Side-chain replacements in a minibinder against a bacterial SRPBCC domain-containing protein

The target, a bacterial SRPBCC domain-containing protein, had the sequence: MKNLFLWILIISISQVVFSQETEKPKPRYDIFSFEKEVTLPGTPVQIFDAATGDISGWWDHSFSENPKKFFIEAKPGGGFYEIFDDEGNGVLHATVIYSKRPEMIRFDGPLGLSGRAVQVVTTYQFSESGKDSTLMKVSVHGSGEMEEGMPAIVEKVWEHFIFERFKPFIEAGKHVK

The starting design, a 65-residue minibinder, had the sequence: RVSVHPLNAGLGRPRYVYVYWEDPDGEDQEIVEVPLPAPLDDEEAVRAYALEKARRVRAARRAAR

Predicted starting complex, target first:
Amino acid sequence: MKNLFLWILIISISQVVFSQETEKPKPRYDIFSFEKEVTLPGTPVQIFDAATGDISGWWDHSFSENPKKFFIEAKPGGGFYEIFDDEGNGVLHATVIYSKRPEMIRFDGPLGLSGRAVQVVTTYQFSESGKDSTLMKVSVHGSGEMEEGMPAIVEKVWEHFIFERFKPFIEAGKHVK
Amino acid sequence: RVSVHPLNAGLGRPRYVYVYWEDPDGEDQEIVEVPLPAPLDDEEAVRAYALEKARRVRAARRAAR
Repeated sequence: MKNLFLWILIISISQVVFSQETEKPKPRYDIFSFEKEVTLPGTPVQIFDAATGDISGWWDHSFSENPKKFFIEAKPGGGFYEIFDDEGNGVLHATVIYSKRPEMIRFDGPLGLSGRAVQVVTTYQFSESGKDSTLMKVSVHGSGEMEEGMPAIVEKVWEHFIFERFKPFIEAGKHVK
Repeated sequence: RVSVHPLNAGLGRPRYVYVYWEDPDGEDQEIVEVPLPAPLDDEEAVRAYALEKARRVRAARRAAR
């Protein structure tokens, strides 16, 4: 009797977990935006130059395990790209559609949402925030095909890039050569 | 209200999977990033691995409250 009730409970728990595991997110049209701010030591030129060019020192989400190159060409028509290997295989994560050093850079591209019918526009803005300090704003606007929950995931990933990667990278002086 | 989101769909193997919990109202959300070990290319295996790891992380977070 006890073992039967325990087995029924275990089966019931497994069914709940299995039901949650088998539910595939449904695609929908969505539109989202968010903005994040961080204050960083250094001048706007220093921070702009650290956020562009070779970003492999702080950008840790990639399509490949050990990207050969991870780079942002800070000019209109420049690529935000990842090269996977010595054969030049890679991905264009976004295209730079505006750049005015050191104030602003804007890219158009899906980044981690690649493979969906989606448009994502990302903007970095830099301004002085007191002596030898920079306010960096990251604005993300997305629209199109995505699953429920993806806007929150995208925002969480940007919080990671900004507060867990870029800020410590700057504060440790790793951007200075 | 649990869903599994491998990012970078359709380009190489996924390196990260996000497990997303949401209350029916959408007010309480929890996201766990699950790094994948060496290549799990099978979609069902990836989903099962991610859910198992994320559930343990979520339980640990709630126990530490």

The site on the target comprised helical residues, among them Ala152, Ile153, Lys156, Val157 and His160, and loops bearing Pro25, Asp60 to Glu65, Gly112 to Arg116, Glu148 and Gly149. The binder faced it with three strands and the loop between the first two. All structures and outcomes were computed, with changes in binding inferred from how a model rated each predicted interface. Every replacement was made in the binder, on the best design so far, here called the working design.

1. Val2His + Tyr18Asn, computed against the starting design, was strongly negative for binding. Binder Val2 had only grazed target Gln20 and Glu23, whereas Tyr18, on the second strand, had hydrogen-bonded to target His61 and rested on Ile153 and Val157. The variant could not be placed reliably. Asparagine is short and lacks a ring, making position 18 the likelier source of the loss.

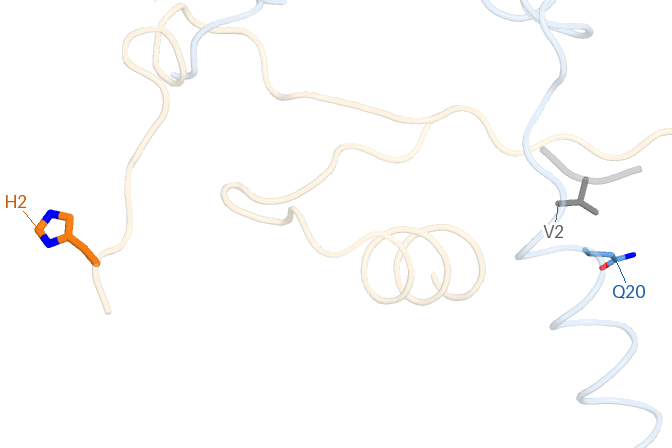
Val2His near target Gln20, laid onto the earlier pose, with the old side chain gray, the new one orange and target residues blue. The close-ups each come from a single predicted structure, whose polar contacts are dashed; a bond that most other predictions lack is treated as absent in the text.

2. Tyr18Arg + Glu33Leu gave what was likely a far poorer binder than the starting design. Both original residues had hydrogen-bonded to target His61, Glu33 doing so from the third strand. No dependable pose emerged. Leucine cannot make that side-chain bond, and arginine would bring a charge to a hydrophobic patch, so either could have contributed.

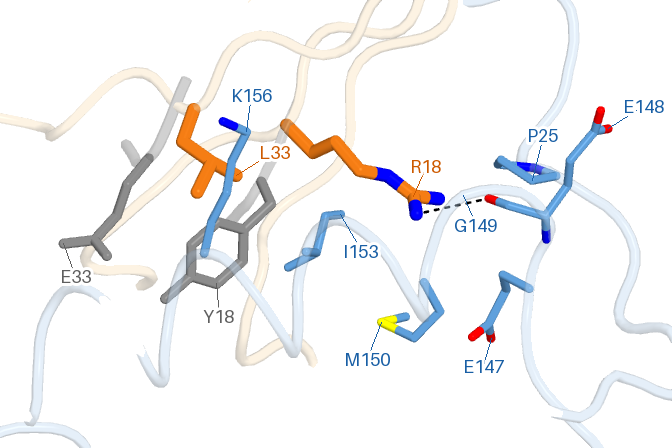
Tyr18Arg + Glu33Leu, with target Pro25, Glu147 to Met150, Ile153 and Lys156.

3. The Glu22Ala + Glu33Gln variant's engagement with the target likely intensified. Binder Glu22, on the second strand, had lain near the like charge of target Glu148, which alanine only brushed. Gln33 hydrogen-bonded to and packed against target His160 in place of His61. Binder Leu7 and Ala9 gained packing, while His5 and Arg15 lost some. Relief of repulsion and the new bond were both plausible causes, and this variant became the working design.

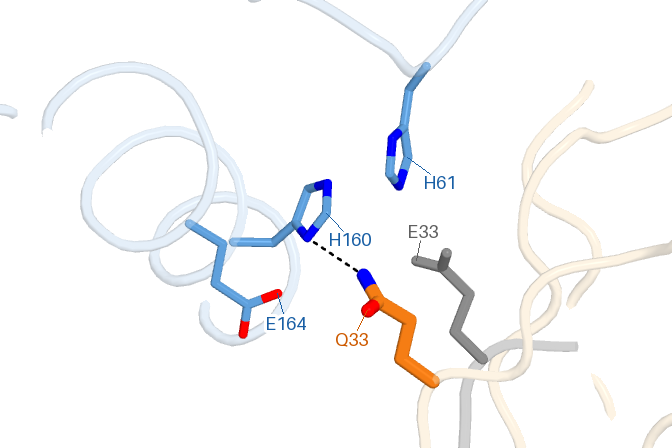
Glu33Gln, with target His61, His160 and Glu164.

4. The Arg13Asn + Ile31Arg pair was predicted to compromise affinity severely. Arg13, in the binder's loop, had formed a salt bridge with target Glu65, and Ile31, on the third strand, had lain against target Ala152, Ile153 and Lys156. The resulting pose was uncertain. Removing an ion pair and setting a positive charge beside a lysine may both have been costly.

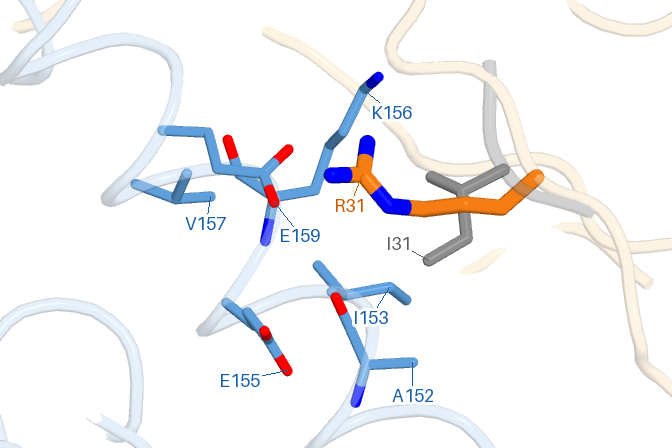
Ile31Arg laid onto the earlier pose, with target Ala152, Ile153, Lys156, Val157 and nearby glutamates.

5. Calculations indicated that Ser3Asp + Gly26Ser strongly disfavored complex formation. Ser3, on the binder's first strand, had touched target Pro25, while Gly26, in a loop, had no lasting contact. No trustworthy complex was obtained, and these sparse contacts did not explain why. Aspartate may have been unwelcome near the target's glutamates, or the loop may have needed glycine's flexibility.

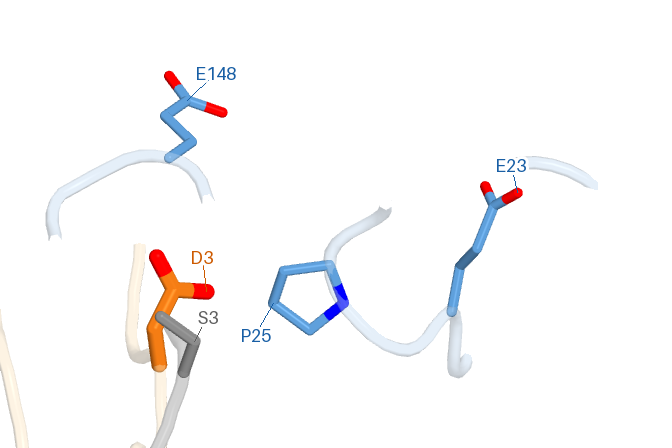
Ser3Asp, with target Glu23, Pro25 and Glu148.

6. In the model, Leu7Glu + Ala9Met + Ala38Ser seemed highly unfavorable to binding. In the binder's loop, Leu7 had packed against target Met150 and Ile153, and Ala9 against Phe63 and Ser114. Binder Ala38 had scarcely reached target Glu65. The variant's position could not be resolved. Burying a carboxylate among nonpolar side chains was a plausible penalty, although methionine might also have crowded position 9.

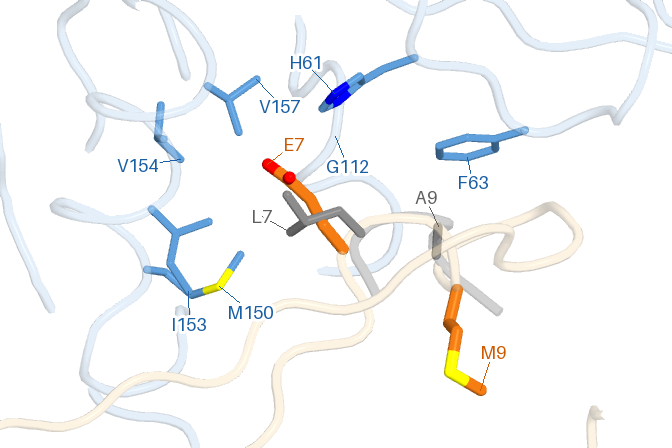
Leu7Glu + Ala9Met, with target His61, Phe63, Gly112, Met150, Ile153, Val154 and Val157.

7. Ala9Gly + Leu11Asp + Tyr20Phe, computed against the working design, was sharply negative for binding. Binder Ala9 and Leu11 had both leaned on target Phe63, and Tyr20, on the second strand, on target Glu148 and Gly149. The model found no convincing arrangement. Stripping nonpolar cover from Phe63 looked more disruptive than deleting the tyrosine hydroxyl, but these effects were not separated.

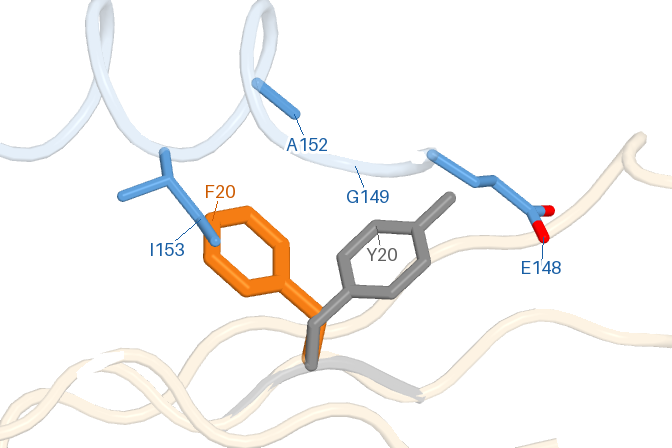
Tyr20Phe laid onto the earlier pose, with target Glu148, Gly149, Ala152 and Ile153.

8. Ser3Arg + Tyr18Arg + Tyr20Arg likely made a much poorer binder than the working design. The serine had met target Pro25, and the two tyrosines had spanned target His61 and the stretch from Glu148 to Val157. No reliable pose was found. Flexible, charged arginines were presumably poor substitutes for flat rings, particularly at position 18 beside target Lys156.

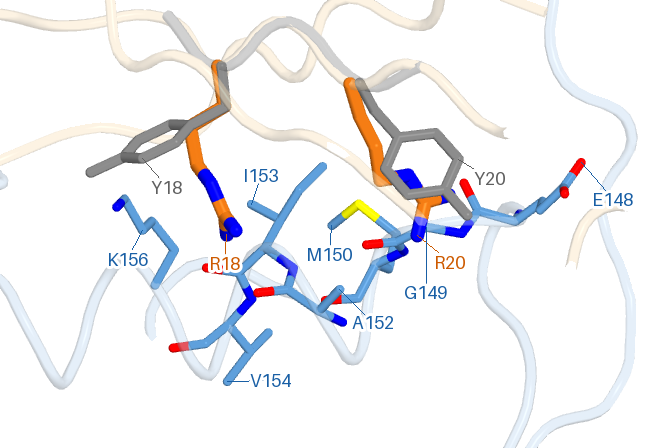
Tyr18Arg + Tyr20Arg laid onto the earlier pose, with target Glu148 to Met150, Ala152 to Val154 and Lys156.

9. The His5Gln + Arg13His + Ile31Leu variant's engagement likely faded. On the binder's first strand, Gln5 kept the histidine's contacts with target Met150 and Ile153, and Leu31 kept those of isoleucine. His13 packed against target Glu65 and made a backbone hydrogen bond with Phe63, but the salt bridge was gone. Binder Ala9 also left target Phe63 and Ser114. These losses may have outweighed new contacts by binder Leu7 and Tyr16.

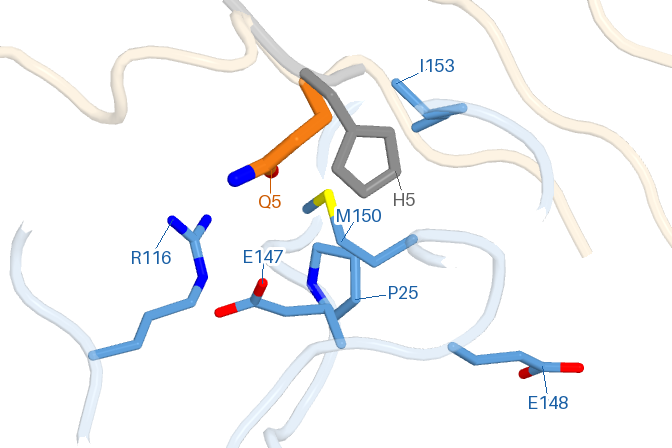
His5Gln, with target Pro25, Arg116, Glu147, Glu148, Met150 and Ile153.

10. The Leu7Phe + Gly12Ala + Ile31Val combination was predicted to boost affinity. Leucine had reached target Met150 and Ile153, and Phe7 extended this to Gly112, Leu113, Val154 and Val157. Binder Ala12 settled against target Ser64, where glycine had merely skimmed Phe63, and Val31 preserved isoleucine's contacts. The pose shifted. Better filling of a hydrophobic recess was an attractive explanation, though the ring was not tested alone. All three replacements entered the working design.

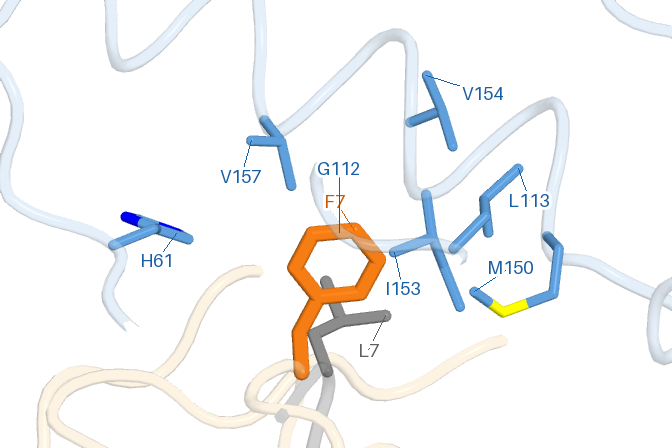
Leu7Phe, with target His61, Gly112, Leu113, Met150, Ile153, Val154 and Val157.

11. Calculations indicated that Arg13Tyr + Tyr18Trp greatly disfavored complex formation. Tyr13 made no steady contact in place of the salt bridge to target Glu65. Trp18 still lay against target His61, Ile153 and Val157, but without tyrosine's hydrogen bond. The binder moved, and its Tyr16 and Gln33 lost their hold on target His160. Aromatic bulk apparently could not stand in for the polar interactions.

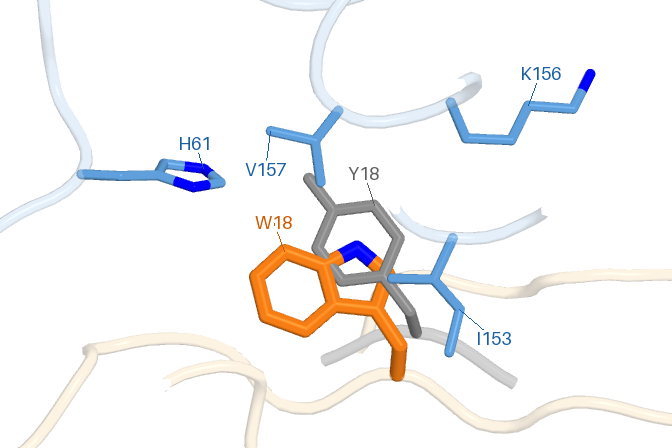
Tyr18Trp, with target His61, Ile153, Lys156 and Val157.

12. Leu11Pro + Tyr16Phe + Glu43Asp seemed inconsequential for predicted binding, and the working design was retained. Pro11 kept only a glancing contact with target Phe63. Phe16, on the second strand, gave up tyrosine's hydrogen bond to target Asp60 but still packed against Asp60, His61 and His160. Position 43, in the binder's helix, had no steady contact with either residue. The hydroxyl at position 16 thus appeared dispensable.

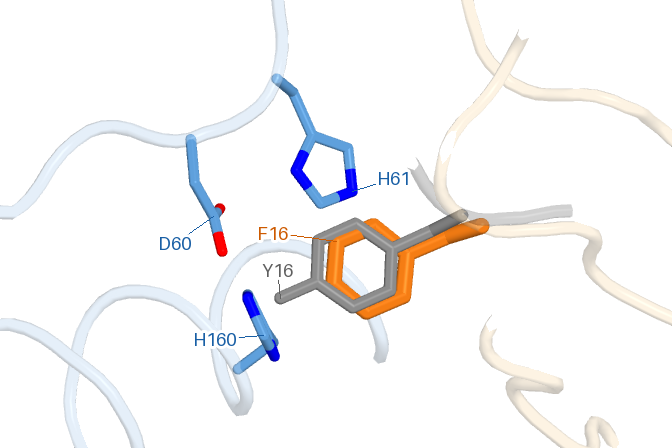
Tyr16Phe, with target Asp60, His61 and His160.

13. His5Leu + Trp21Phe + Val31Ile, computed against the working design, was markedly negative for binding. Leu5 added target Glu147 and Met150 to histidine's contacts with Pro25 and Ile153, and Ile31 touched the same residues as valine. Binder position 21 remained outside the interface, where a smaller ring might have affected the fold. The pose shifted, breaking hydrogen bonds from binder Arg15 to target Glu65 and from Tyr16 to Asp60. The extra packing apparently did not compensate.

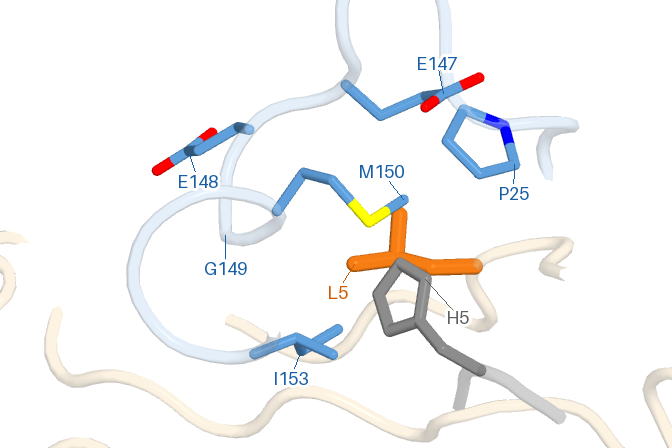
His5Leu, with target Pro25, Glu147 to Met150 and Ile153.

14. Asn8Asp + Leu11Trp + Tyr18Met likely produced a far poorer binder. Binder position 8 stayed marginal, now near target Arg116. Trp11 spread beyond target Phe63 to His61, Ser62, His93 and Gly112, but Met18 retained only Ile153 and lost the bond to His61. In the altered pose, binder Phe7 left target Gly112 and Ile153, and Tyr16 left His160. The larger loop residue may have displaced the binder just as its strand lost an anchor.

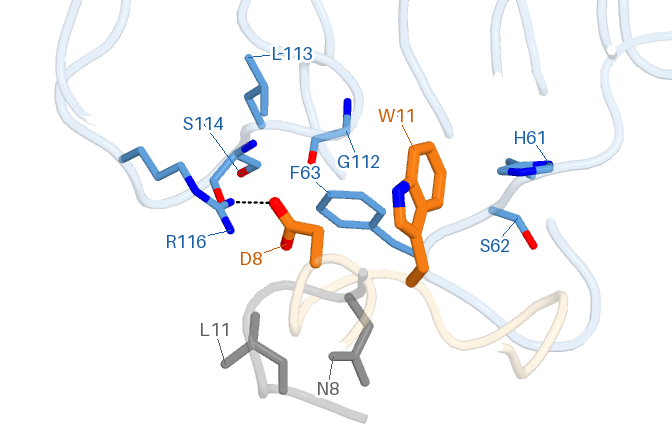
Leu11Trp + Asn8Asp, with the old binder laid onto the new pose, beside target His61 to Phe63, Gly112 to Ser114 and Arg116.

15. The Leu11Ile + Tyr18Glu + Gly26Gln variant's engagement likely faded drastically. Leu11 had covered target Phe63, and Gly26 had stood clear of the interface. The model could not settle on a pose. Isoleucine was a conservative change, whereas glutamate removed the ring lying over target Ile153 and Val157. The latter was a likely cause, although losing the loop glycine could also have mattered.

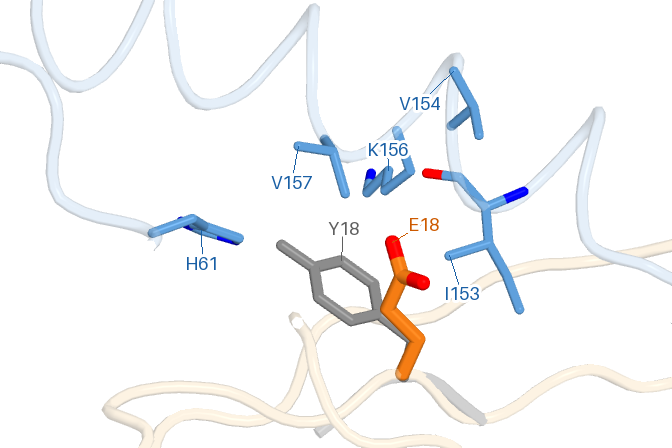
Tyr18Glu laid onto the earlier pose, with target His61, Ile153, Val154, Lys156 and Val157.

16. The Ala12Phe + Arg15Pro pair was expected to compromise affinity. Despite its size, Phe12 met only target Ser64, as alanine had. Pro15, at the end of the binder's loop, touched target His61 but lost arginine's hydrogen bond to the Glu65 backbone, and the pose changed. Proline donates no hydrogen bond and restricts the chain, which may have unsettled the loop.

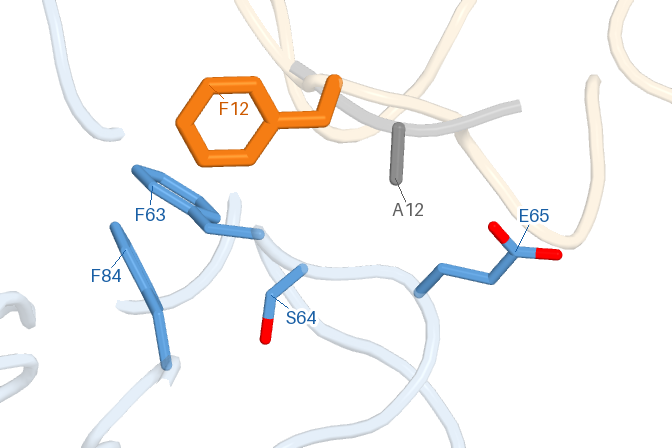
Ala12Phe, with target Phe63, Ser64, Glu65 and Phe84.

17. Calculations indicated that Arg1His + Arg15Lys + Val31Ile disfavored complex formation. At the start of the binder's first strand, His1 exchanged a salt bridge with target Glu148 for a hydrogen bond. Lys15 kept the bond to the target's Glu65 backbone and added one to Ser62, while Ile31 reproduced valine's contacts. The lost ion pair was the most visible cost, though a subtler penalty from isoleucine remained possible.

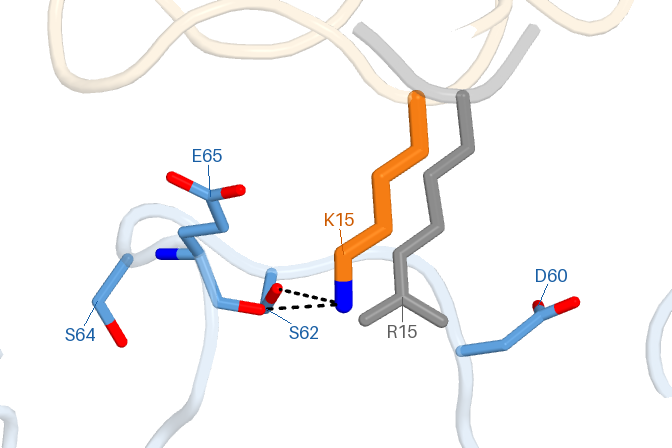
Arg15Lys, with target Asp60, Ser62, Ser64 and Glu65.

18. Ala9Asn + Tyr16Phe + Leu40Ser seemed favorable to predicted binding. Where alanine had hardly reached target Phe63, Asn9 packed against it and hydrogen-bonded to the Ser114 backbone. Phe16 again kept its packing without the bond to target Asp60, and binder position 40, in a loop, made no steady contact before or after. Binder Arg13 gained packing on target Glu65. Since Tyr16Phe had appeared in an unchanged outcome in variant 12, Asn9 was a plausible contributor, though not an isolated one. All three replacements were carried forward.

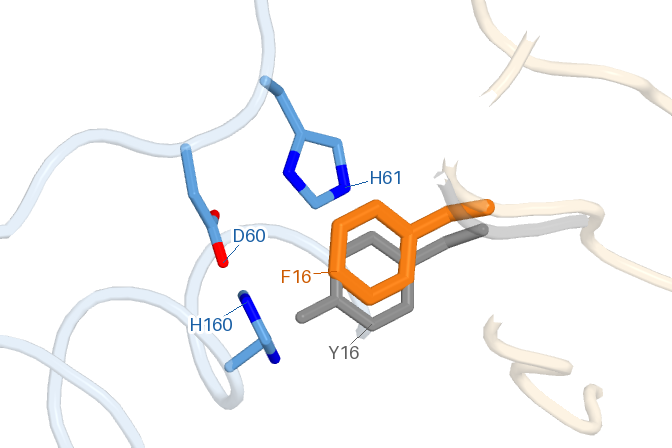
Tyr16Phe, with target Asp60, His61 and His160.

Variant 18 was the best overall, with a confidently modelled interface and far better predicted binding than the start. It carried Leu7Phe + Ala9Asn + Gly12Ala + Tyr16Phe + Glu22Ala + Ile31Val + Glu33Gln + Leu40Ser.

Its sequence was: RVSVHPFNNGLARPRFVYVYWADPDGEDQEVVQVPLPAPSDDEEAVRAYALEKARRVRAARRAAR

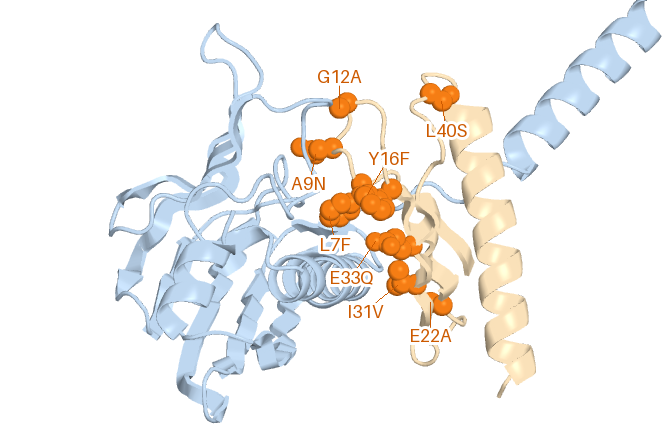
The final complex, with the target pale blue, the binder pale orange and side chains differing from the start as orange spheres.

The predictions favored a nonpolar center on the binder, with Phe7, Tyr18 and a compact Val31 gathered around target Ile153. Tyr18 combined ring packing with a hydrogen bond to target His61, and every variant that replaced it fared far worse, although each carried other changes. Flanking rings at binder positions 16 and 20 covered target His160 and Gly149, with no apparent need for a hydroxyl at 16. In the binder's loop, Asn9 and Leu11 suited target Phe63, and a small Ala12 sufficed at Ser64.

At the rim, the predictions favored binder Arg1 paired with target Glu148, Arg13 with Glu65, a hydrogen-bond donor at 15 toward the Glu65 backbone, and Gln33 toward His160. They argued against charges at binder positions 7, 18 and 31, an acid facing target Glu148, and added bulk that gained local contacts while moving the binder off its existing ones.